Student: A tryptophan stands out among the residues at this site on the target, a MORN repeat variant from Nocardiopsaceae.

The target sequence is: MKRVEDTELEYDDYVAFYNGEVYTGEAVELGRNGEVIALTTYERGFEHGPSLEWYPGGQLREEGRVDMSRGAVGVWKTWHKDGTLAAERTFDDHGRMVSDREWDADGNVVKDKEYSPPR

The starting nanobody is: QVQLVESGGGSVQAGGSLRLSCAASGYTISDGLMAWFRQAPGKGDERVAVILPRRGVANYADSVKGRFTISQDNAKNTVYLQMNSLKPEDTALYYCASWEGDPRFRDNLNWGQGTQVTVSS

A model of the two together, with the target as the first chain:
């Protein structure tokens, strides 16, 4: 799969272009030390596939998937800087959030909601 | 104030075609992303097509790919959905939406009231 730095892409309202054409591949943001701190996946200009972010220093901050016709899908996770789970948000096959759970850095549940999908 | 007004719905036999329109006011369609959603009886909403009207770039749900075409007329501030080879399963309330922000999430939508499409066997 093609990979470019985010700065090589032109964005028009979240739609990615490379050399004037819709982009298919990965786009990465690099930190100060040249490490990847964000990765976004595109297909024909729209976000589609893995989405990952890291804190500076390399700890995973967020992970999920996007479907270009549905939006966010599956389980999206975030972590605190120390690597403990901070949030788990679950989306159905139509991109609707169906649950949202959050924990503080000590592992205590601070949010635990389930949703009936809106209309 | 964003207003989205859908039209062009109706009843058609399976295999037929319909063209829906979504006229926008209070929002310039070339400023962001537009989509068509549908809600079938007993089901949640499904995003069937999305378009970037400034560039004419579009994507579709697998359930309608090859049969439906989203398009725009930026001068009329209007988005269209051409629906061909209609099936009874396409029966739904169809409505258009625009995003304020990241298209990953449905919470950022402005919605129209919808237009009914009924496809009989």
């Amino acid at each position: 799969m093609k990979r470019v730095e985010d700065t090589e892409l032109e964005y028009d309202d979240y739609v990615a272009f490379y050399n004037g054409e819709v982009y298919t591949g990965e786009a990465v943001e690099l930190g100060r030390n040249g490490e990847v701190i964000a990765l976004t996946t595109y297909e024909r200009g729209f976000e589609h596939g893995p989405s990952l972010e890291w804190y500076p220093g390399g700890q995973l901050r967020e992970e999920g998937r996007v479907d270009m016709s549905r939006g966010a899908v599956g389980v999206w996770k975030t972590w605190h800087k120390d690597g403990t789970l901070a949030a788990e948000r679950t989306f159905d096959d139509h991109g609707r959030m169906v649950s949202d759970r959050e924990w503080d850095a000590d592992g205590n549940v601070v949010k635990d909601k389930e949703y009936s999908p809106p209309r | 104030q964003v207003q989205l007004v859908e039209s062009g719905g109706g009843s058609v036999q399976a295999g037929g075609s319909l063209r829906l329109s979504c006229a926008a006011s209070g929002y310039t369609i070339s400023d962001g992303l537009m989509a068509w959603f549908r809600q079938a009886p007993g089901k949640g909403d499904e995003r069937v097509a999305v378009i970037l009207p400034r560039r004419g770039v579009a994507n579709y749900a697998d359930s309608v790919k090859g049969r439906f075409t989203i398009s725009q007329d930026n001068a009329k501030n209007t988005v269209y959905l051409q629906m061909n080879s209609l099936k009874p399963e396409d029966t739904a309330l169809y409505y258009c939406a625009s995003w304020e922000g990241d298209p990953r999430f449905r919470d950022n939508l402005n919605w129209g009231q919808g237009t009914q499409v009924t496809v009989s066997s």

How do they meet?

Tutor: Numbering each chain sequentially, that tryptophan is the target's W76, on a strand beside the binder's CDR3 loop. CDR2 faces the target's acidic D12 and D13 and its hydrophobic V15, F17, V22 and F46. All structures and binding effects here are computed, reflecting a model's judgement of the interface rather than measurement.

Student: Each mutant changes the binder and is compared with the parent sequence, the best design up to that point. What does R54K do?

Tutor: The modelled interface improves. In CDR2, arginine forms salt bridges with the target's D12 and D13. Lysine gives up D13 but keeps the bridge to D12 and lies against that residue. A compact positive group may fit better here. R54K joins the parent sequence.

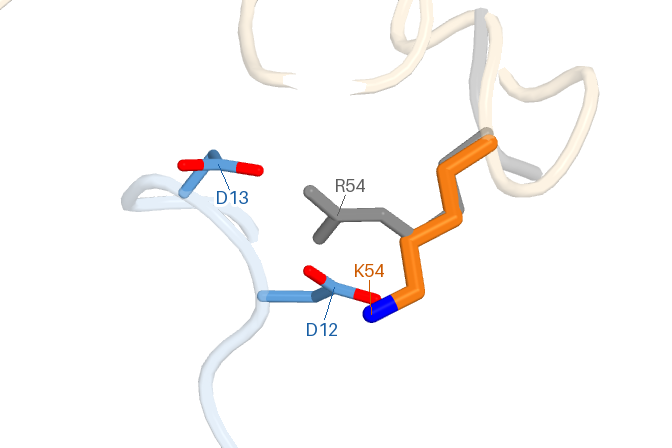
R54K beside the target's D12 and D13, with the old side chain gray, the new one orange and target residues blue. Throughout, dashed lines are the polar contacts of just the one model drawn; only those that persist from model to model count as bonds in the text.

Student: What about D102E with R104Q?

Tutor: That mutant ranks far lower, and the model cannot place it reliably. In the parent's CDR3, D102 touches the target's Y14. R104 forms a salt bridge with the target's E47, hydrogen-bonds to S51, rests against V66 and W76, and pairs backbones with A72. Neutral glutamine cannot make a salt bridge, a plausible cost, though the longer acid at 102 may also matter. Neither change stays.

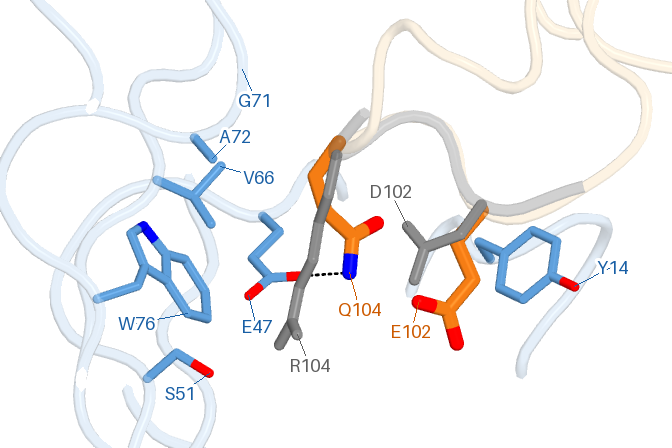
R104Q and D102E, with target residues including Y14, E47, V66 and W76.

Student: And D31Y together with D102T?

Tutor: The pair comes out far behind in the prediction and is dropped. The binder's D31, in CDR1, only grazes the target's D13, while D102 meets Y14. Both acids become neutral, one bulky and one branched. With no dependable pose, the blame cannot be divided.

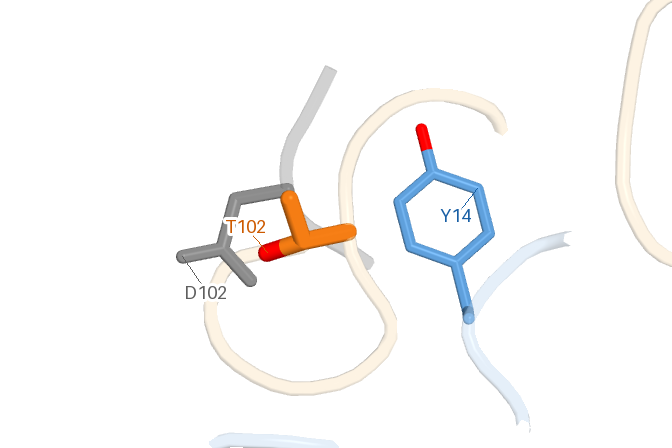
D102T beside the target's Y14.

Student: How does R55Y fare?

Tutor: It ranks much worse, so arginine stays. In CDR2, R55 bridges to the target's D12 and lies against F17. Tyrosine touches both and hydrogen-bonds to D12, but has no charge, and the binder's K54 loses its close fit against D12. I infer that a neutral hydrogen bond is a poor substitute for the ion pair.

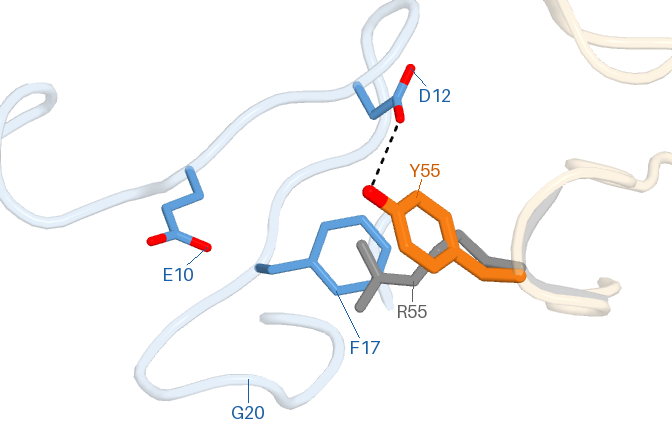
R55Y with the target's E10, D12, F17 and G20.

Student: What happens with L52V and R55S?

Tutor: This mutant is far less likely to bind, by the model, and has no trustworthy pose. In the parent's CDR2, L52 nestles among the target's D12, D13, V15 and F17. Valine is shorter, and serine lacks the reach and charge of R55, so either could weaken the fit around D12 and F17. The parent sequence stands.

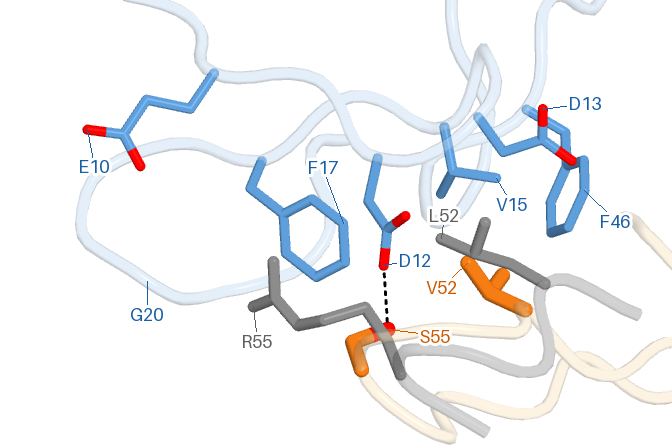
L52V and R55S, with target residues including D12, D13, V15 and F17.

Student: And R55S paired with L33V?

Tutor: The modelled interface deteriorates sharply, and both changes are discarded. L33, in the binder's CDR1, brushes the target's D13, V15 and F46. The mutant docks differently, with neither V33 nor S55 in lasting contact with the target. Losing the salt bridge from 55 to D12 may contribute, but the smaller residue at 33 could too.

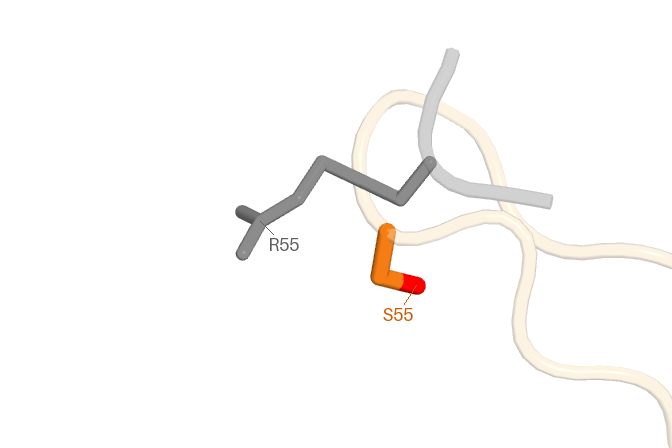
R55S with the old binder laid onto the new pose, and no target residue near enough to draw.

Student: What does V57G do?

Tutor: It ranks far lower and is not kept. V57, in CDR2, sits against the target's F17, V22 and F46, a greasy surface well suited to valine. The model finds no convincing placement for the mutant. Glycine presumably leaves that surface uncovered and may loosen the loop.

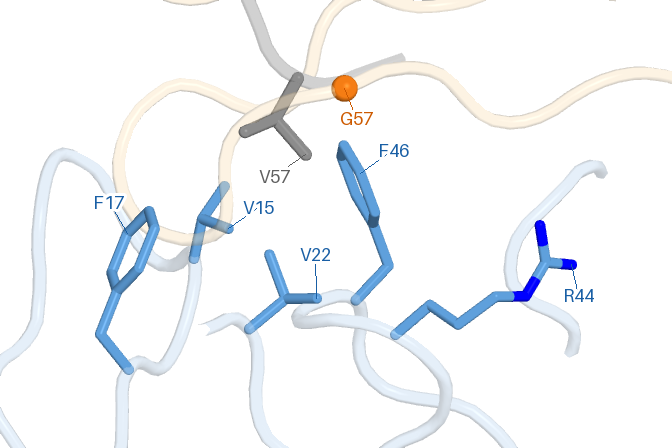
V57G laid onto the earlier design's pose, with target residues including F17, V22 and F46.

Student: What about L33M?

Tutor: Methionine comes out far behind in the prediction, without a reliable pose, so leucine remains. Its light touches on the target's D13, V15 and F46 do not explain such a drop. Perhaps leucine's shape supports the binder's neighbouring loops.

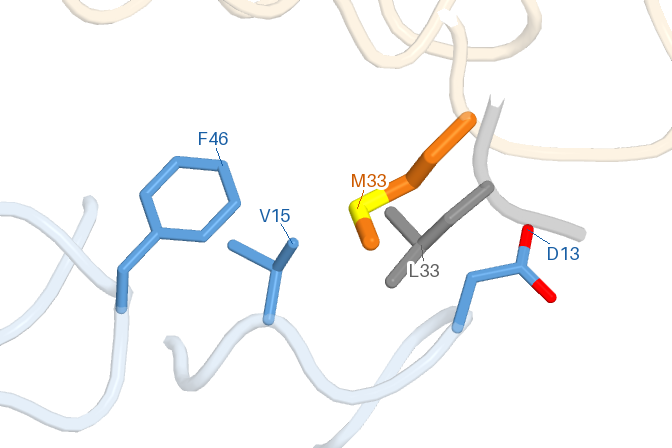
L33M near the target's D13, V15 and F46.

Student: And L33F with F105Y?

Tutor: Together they rank much worse, and the binder shifts to another pose. F33 now leans on the target's D13 and Y14. In CDR3, F105 lies against the target's A72 and F91, whereas Y105 finds no stable partner. A hydroxyl may suit that nonpolar spot poorly, or the ring at 33 may force the shift. Neither is retained.

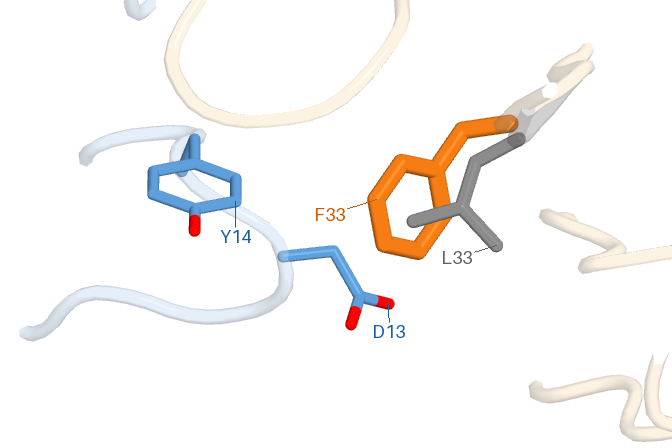
L33F with the old binder laid onto the new pose, beside the target's D13 and Y14.

Student: How about K54Y?

Tutor: By the model, it is much less likely to bind, and its placement is uncertain. Lysine and arginine both offer a positive charge to the target's D12, while tyrosine brings a neutral, bulky ring. That suggests the charge matters, and K54 stays.

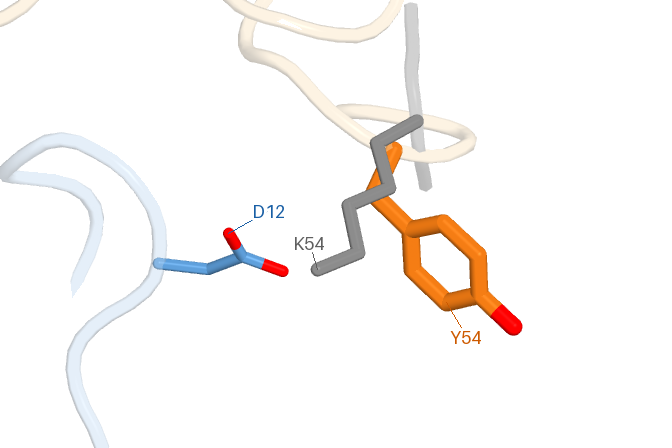
K54Y laid onto the earlier design's pose, beside the target's D12.

Student: What do R104K and R106L do together?

Tutor: The mutant ranks higher. K104 keeps the salt bridge to the target's E47, the backbone bond to A72 and the contacts with V66 and W76. It loses the hydrogen bond to S51 but fits against E47 and G71. Further along CDR3, R106 hydrogen-bonds to the backbone of the target's H94 but sits near the positive R96. Leucine gives up that bond and rests against G95 and R96.

Student: Which change earns the credit?

Tutor: This mutant cannot separate them, though relief of charge repulsion is plausible. The gain comes even as the binder's framework R47 loses hydrogen bonds to the backbone of the target's M68 and S69. Both changes enter the parent sequence.

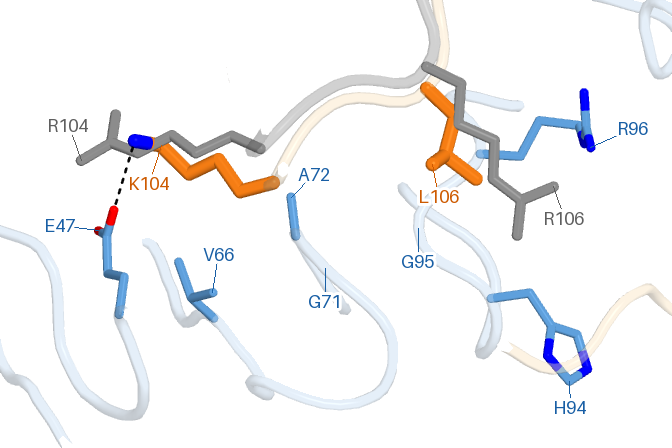
R104K and R106L, with target residues including E47, V66, A72, G95 and R96.

Student: What about L52F?

Tutor: The modelled interface deteriorates markedly. Phenylalanine still meets the target's D12, D13 and V15 but loses F17, and the binder's L106 parts from the target's R96. Binder R47 regains its hydrogen bonds, yet that does not compensate. The rigid ring probably fits less well than leucine, which stays.

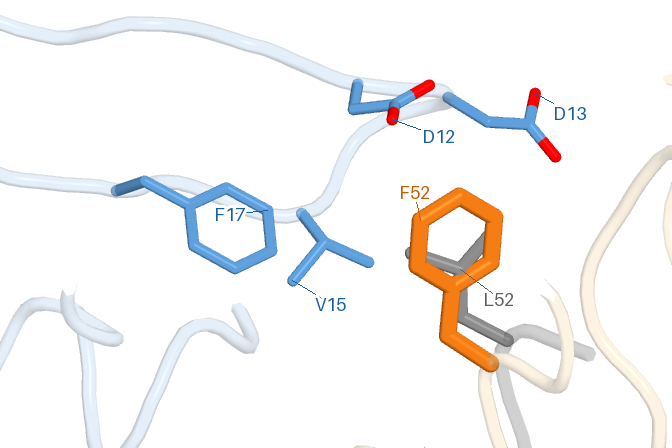
L52F among the target's D12, D13, V15 and F17.

Student: And V57W?

Tutor: It ranks far worse and is set aside. Tryptophan keeps the target's V22 and F46 but trades F17 for V15. The binder's K54 loses its salt bridge to D12, and N59 leaves the target's F46 and M68, although R55 gains a bridge to E10. Taken with V57G, this suggests room for a modest side chain, with a large one displacing its neighbours.

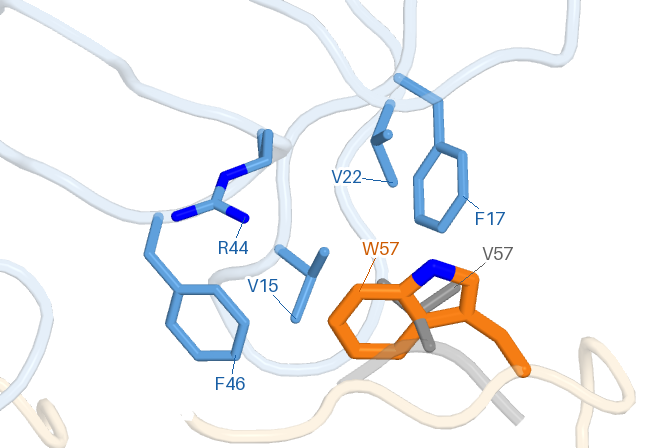
V57W with target residues including V15, F17, V22 and F46.

Student: What happens when R55Y accompanies D102K?

Tutor: They come out far behind in the prediction, with no settled pose, and neither is adopted. The binder's D102 touches the target's Y14 but lies near the like-charged E47, so lysine might look attractive. However, R55Y removes a salt bridge to D12 and already ranks much lower alone, leaving lysine's own effect unknown.

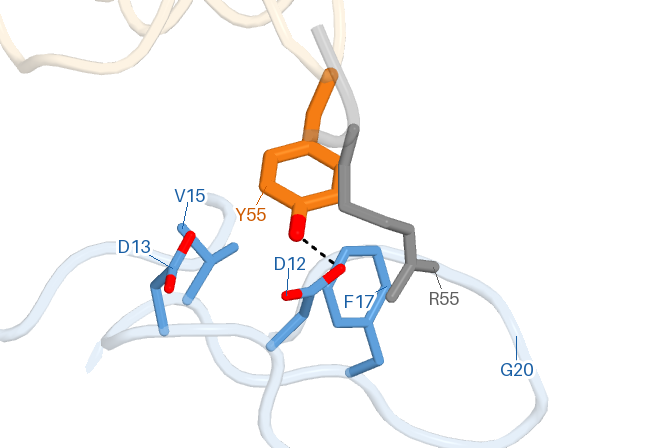
R55Y with target residues including D12, D13 and F17.

Student: What does P103G do?

Tutor: It ranks much lower, and the model cannot dock it with confidence. The binder's P103 lies against the target's Y14, and proline rings often pair well with aromatic faces. Glycine removes that surface and frees the CDR3 backbone, either of which could hurt. Proline stays.

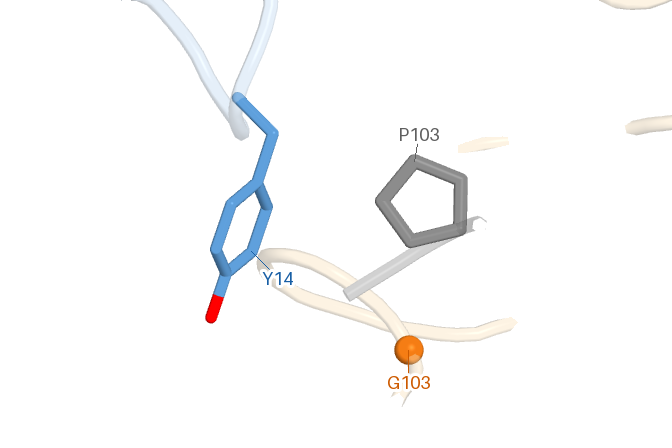
P103G laid onto the earlier design's pose, beside the target's Y14.

Student: How do S30N and L106R fare?

Tutor: The mutant ranks worse, so the parent sequence holds. Position 30, in CDR1, has no persistent target contact with either residue. R106 touches the target's G95 and recovers the hydrogen bond to H94's backbone, but again brings positive charge near R96. The binder's R55 also gains a bridge to the target's E10. Repulsion at 106 seems the likelier cost, though S30N could act indirectly.

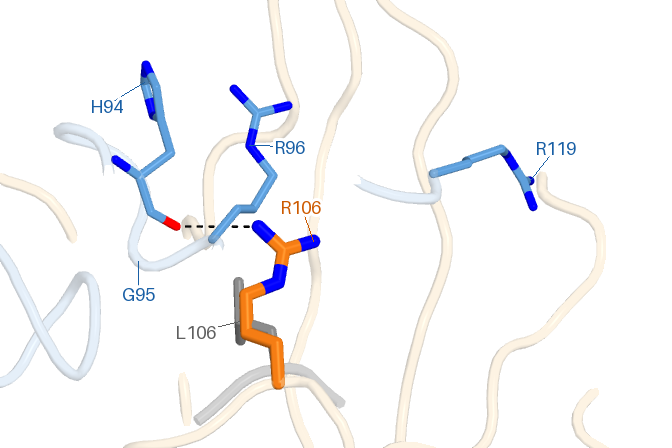
L106R with the target's H94, G95, R96 and R119.

Student: What about L109V?

Tutor: It comes out ahead in the prediction and joins the parent sequence. Neither leucine nor valine at this CDR3 position holds a contact with the target, so the contacts do not explain the gain. An effect on the loop's shape is possible.

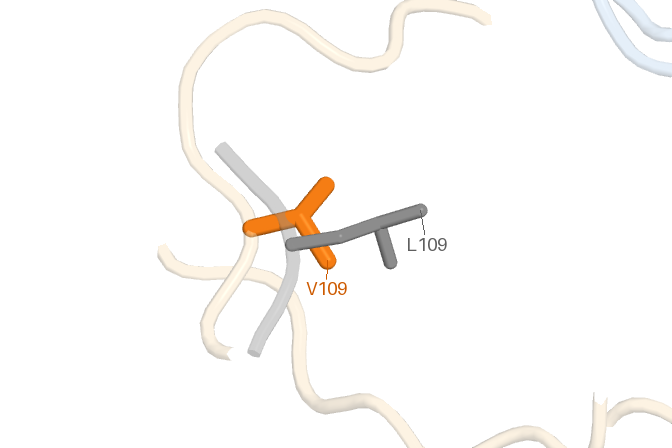
L109V, with no target residue near enough to draw.

Student: And D102Y?

Tutor: The modelled interface deteriorates greatly, and aspartate stays. Tyrosine still touches the target's Y14 and removes the like charge near E47, but the binder's L106 loses R96. New contacts, including binder D45 with target H94 and binder V50 with target F46, do not make up for it. Aspartate's small size and charge may help shape CDR3.

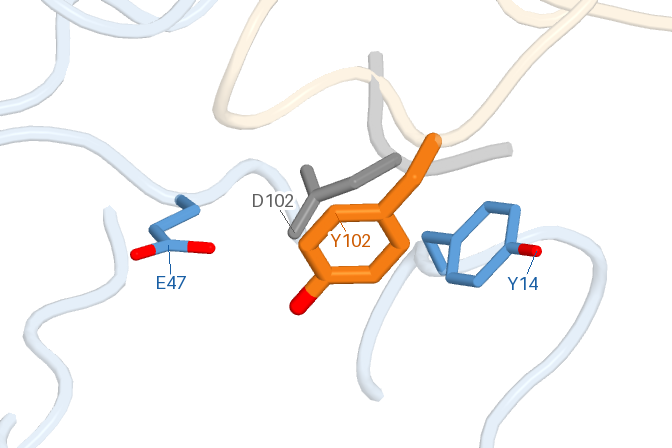
D102Y beside the target's Y14 and E47.

Student: What does L33R do?

Tutor: It is far less likely to bind, by the model, and yields no credible pose, so it is dropped. Arginine might seem a partner for the target's D13, but leucine also skims the nonpolar V15 and F46. As with methionine, the binder's own packing may be disturbed.

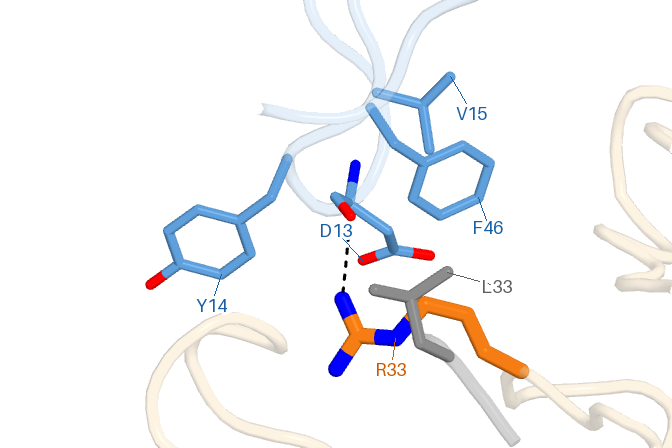
L33R near the target's D13, Y14, V15 and F46.

Student: Which design is best overall?

Tutor: The one carrying R54K, R104K, R106L and L109V. It ranks far higher than the start, and its predicted interface is confident.

Its sequence is: QVQLVESGGGSVQAGGSLRLSCAASGYTISDGLMAWFRQAPGKGDERVAVILPKRGVANYADSVKGRFTISQDNAKNTVYLQMNSLKPEDTALYYCASWEGDPKFLDNVNWGQGTQVTVSS

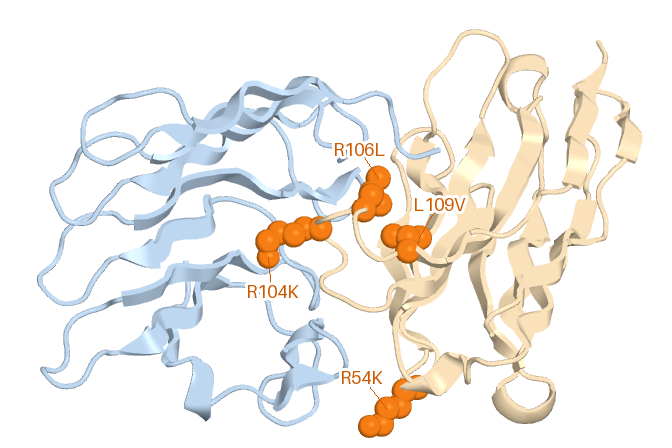
The final complex, with the target pale blue, the binder pale orange and side chains that differ from the start as orange spheres.

Student: So what does this target want from a binder?

Tutor: In CDR2, the predictions favor positive side chains facing the target's D12, lysine at 54 and arginine at 55. They favor moderate aliphatic ones, leucine at 52 and valine at 57, over the target's V15, F17, V22 and F46.

In CDR3, they favor D102 and P103 against the target's Y14, and a positive residue at 104 reaching E47 beside W76. F105 covers the target's A72 and F91, and a neutral L106 lies by R96. The case for 104 to 106 rests on paired changes. Leucine at 33 and valine at 109 are also preferred, despite little or no direct contact.

The predictions argue against aromatic rings at binder positions 52, 54, 55, 57 and 102, glycine at 57 or 103, replacing L33, and probably positive charge beside the target's R96.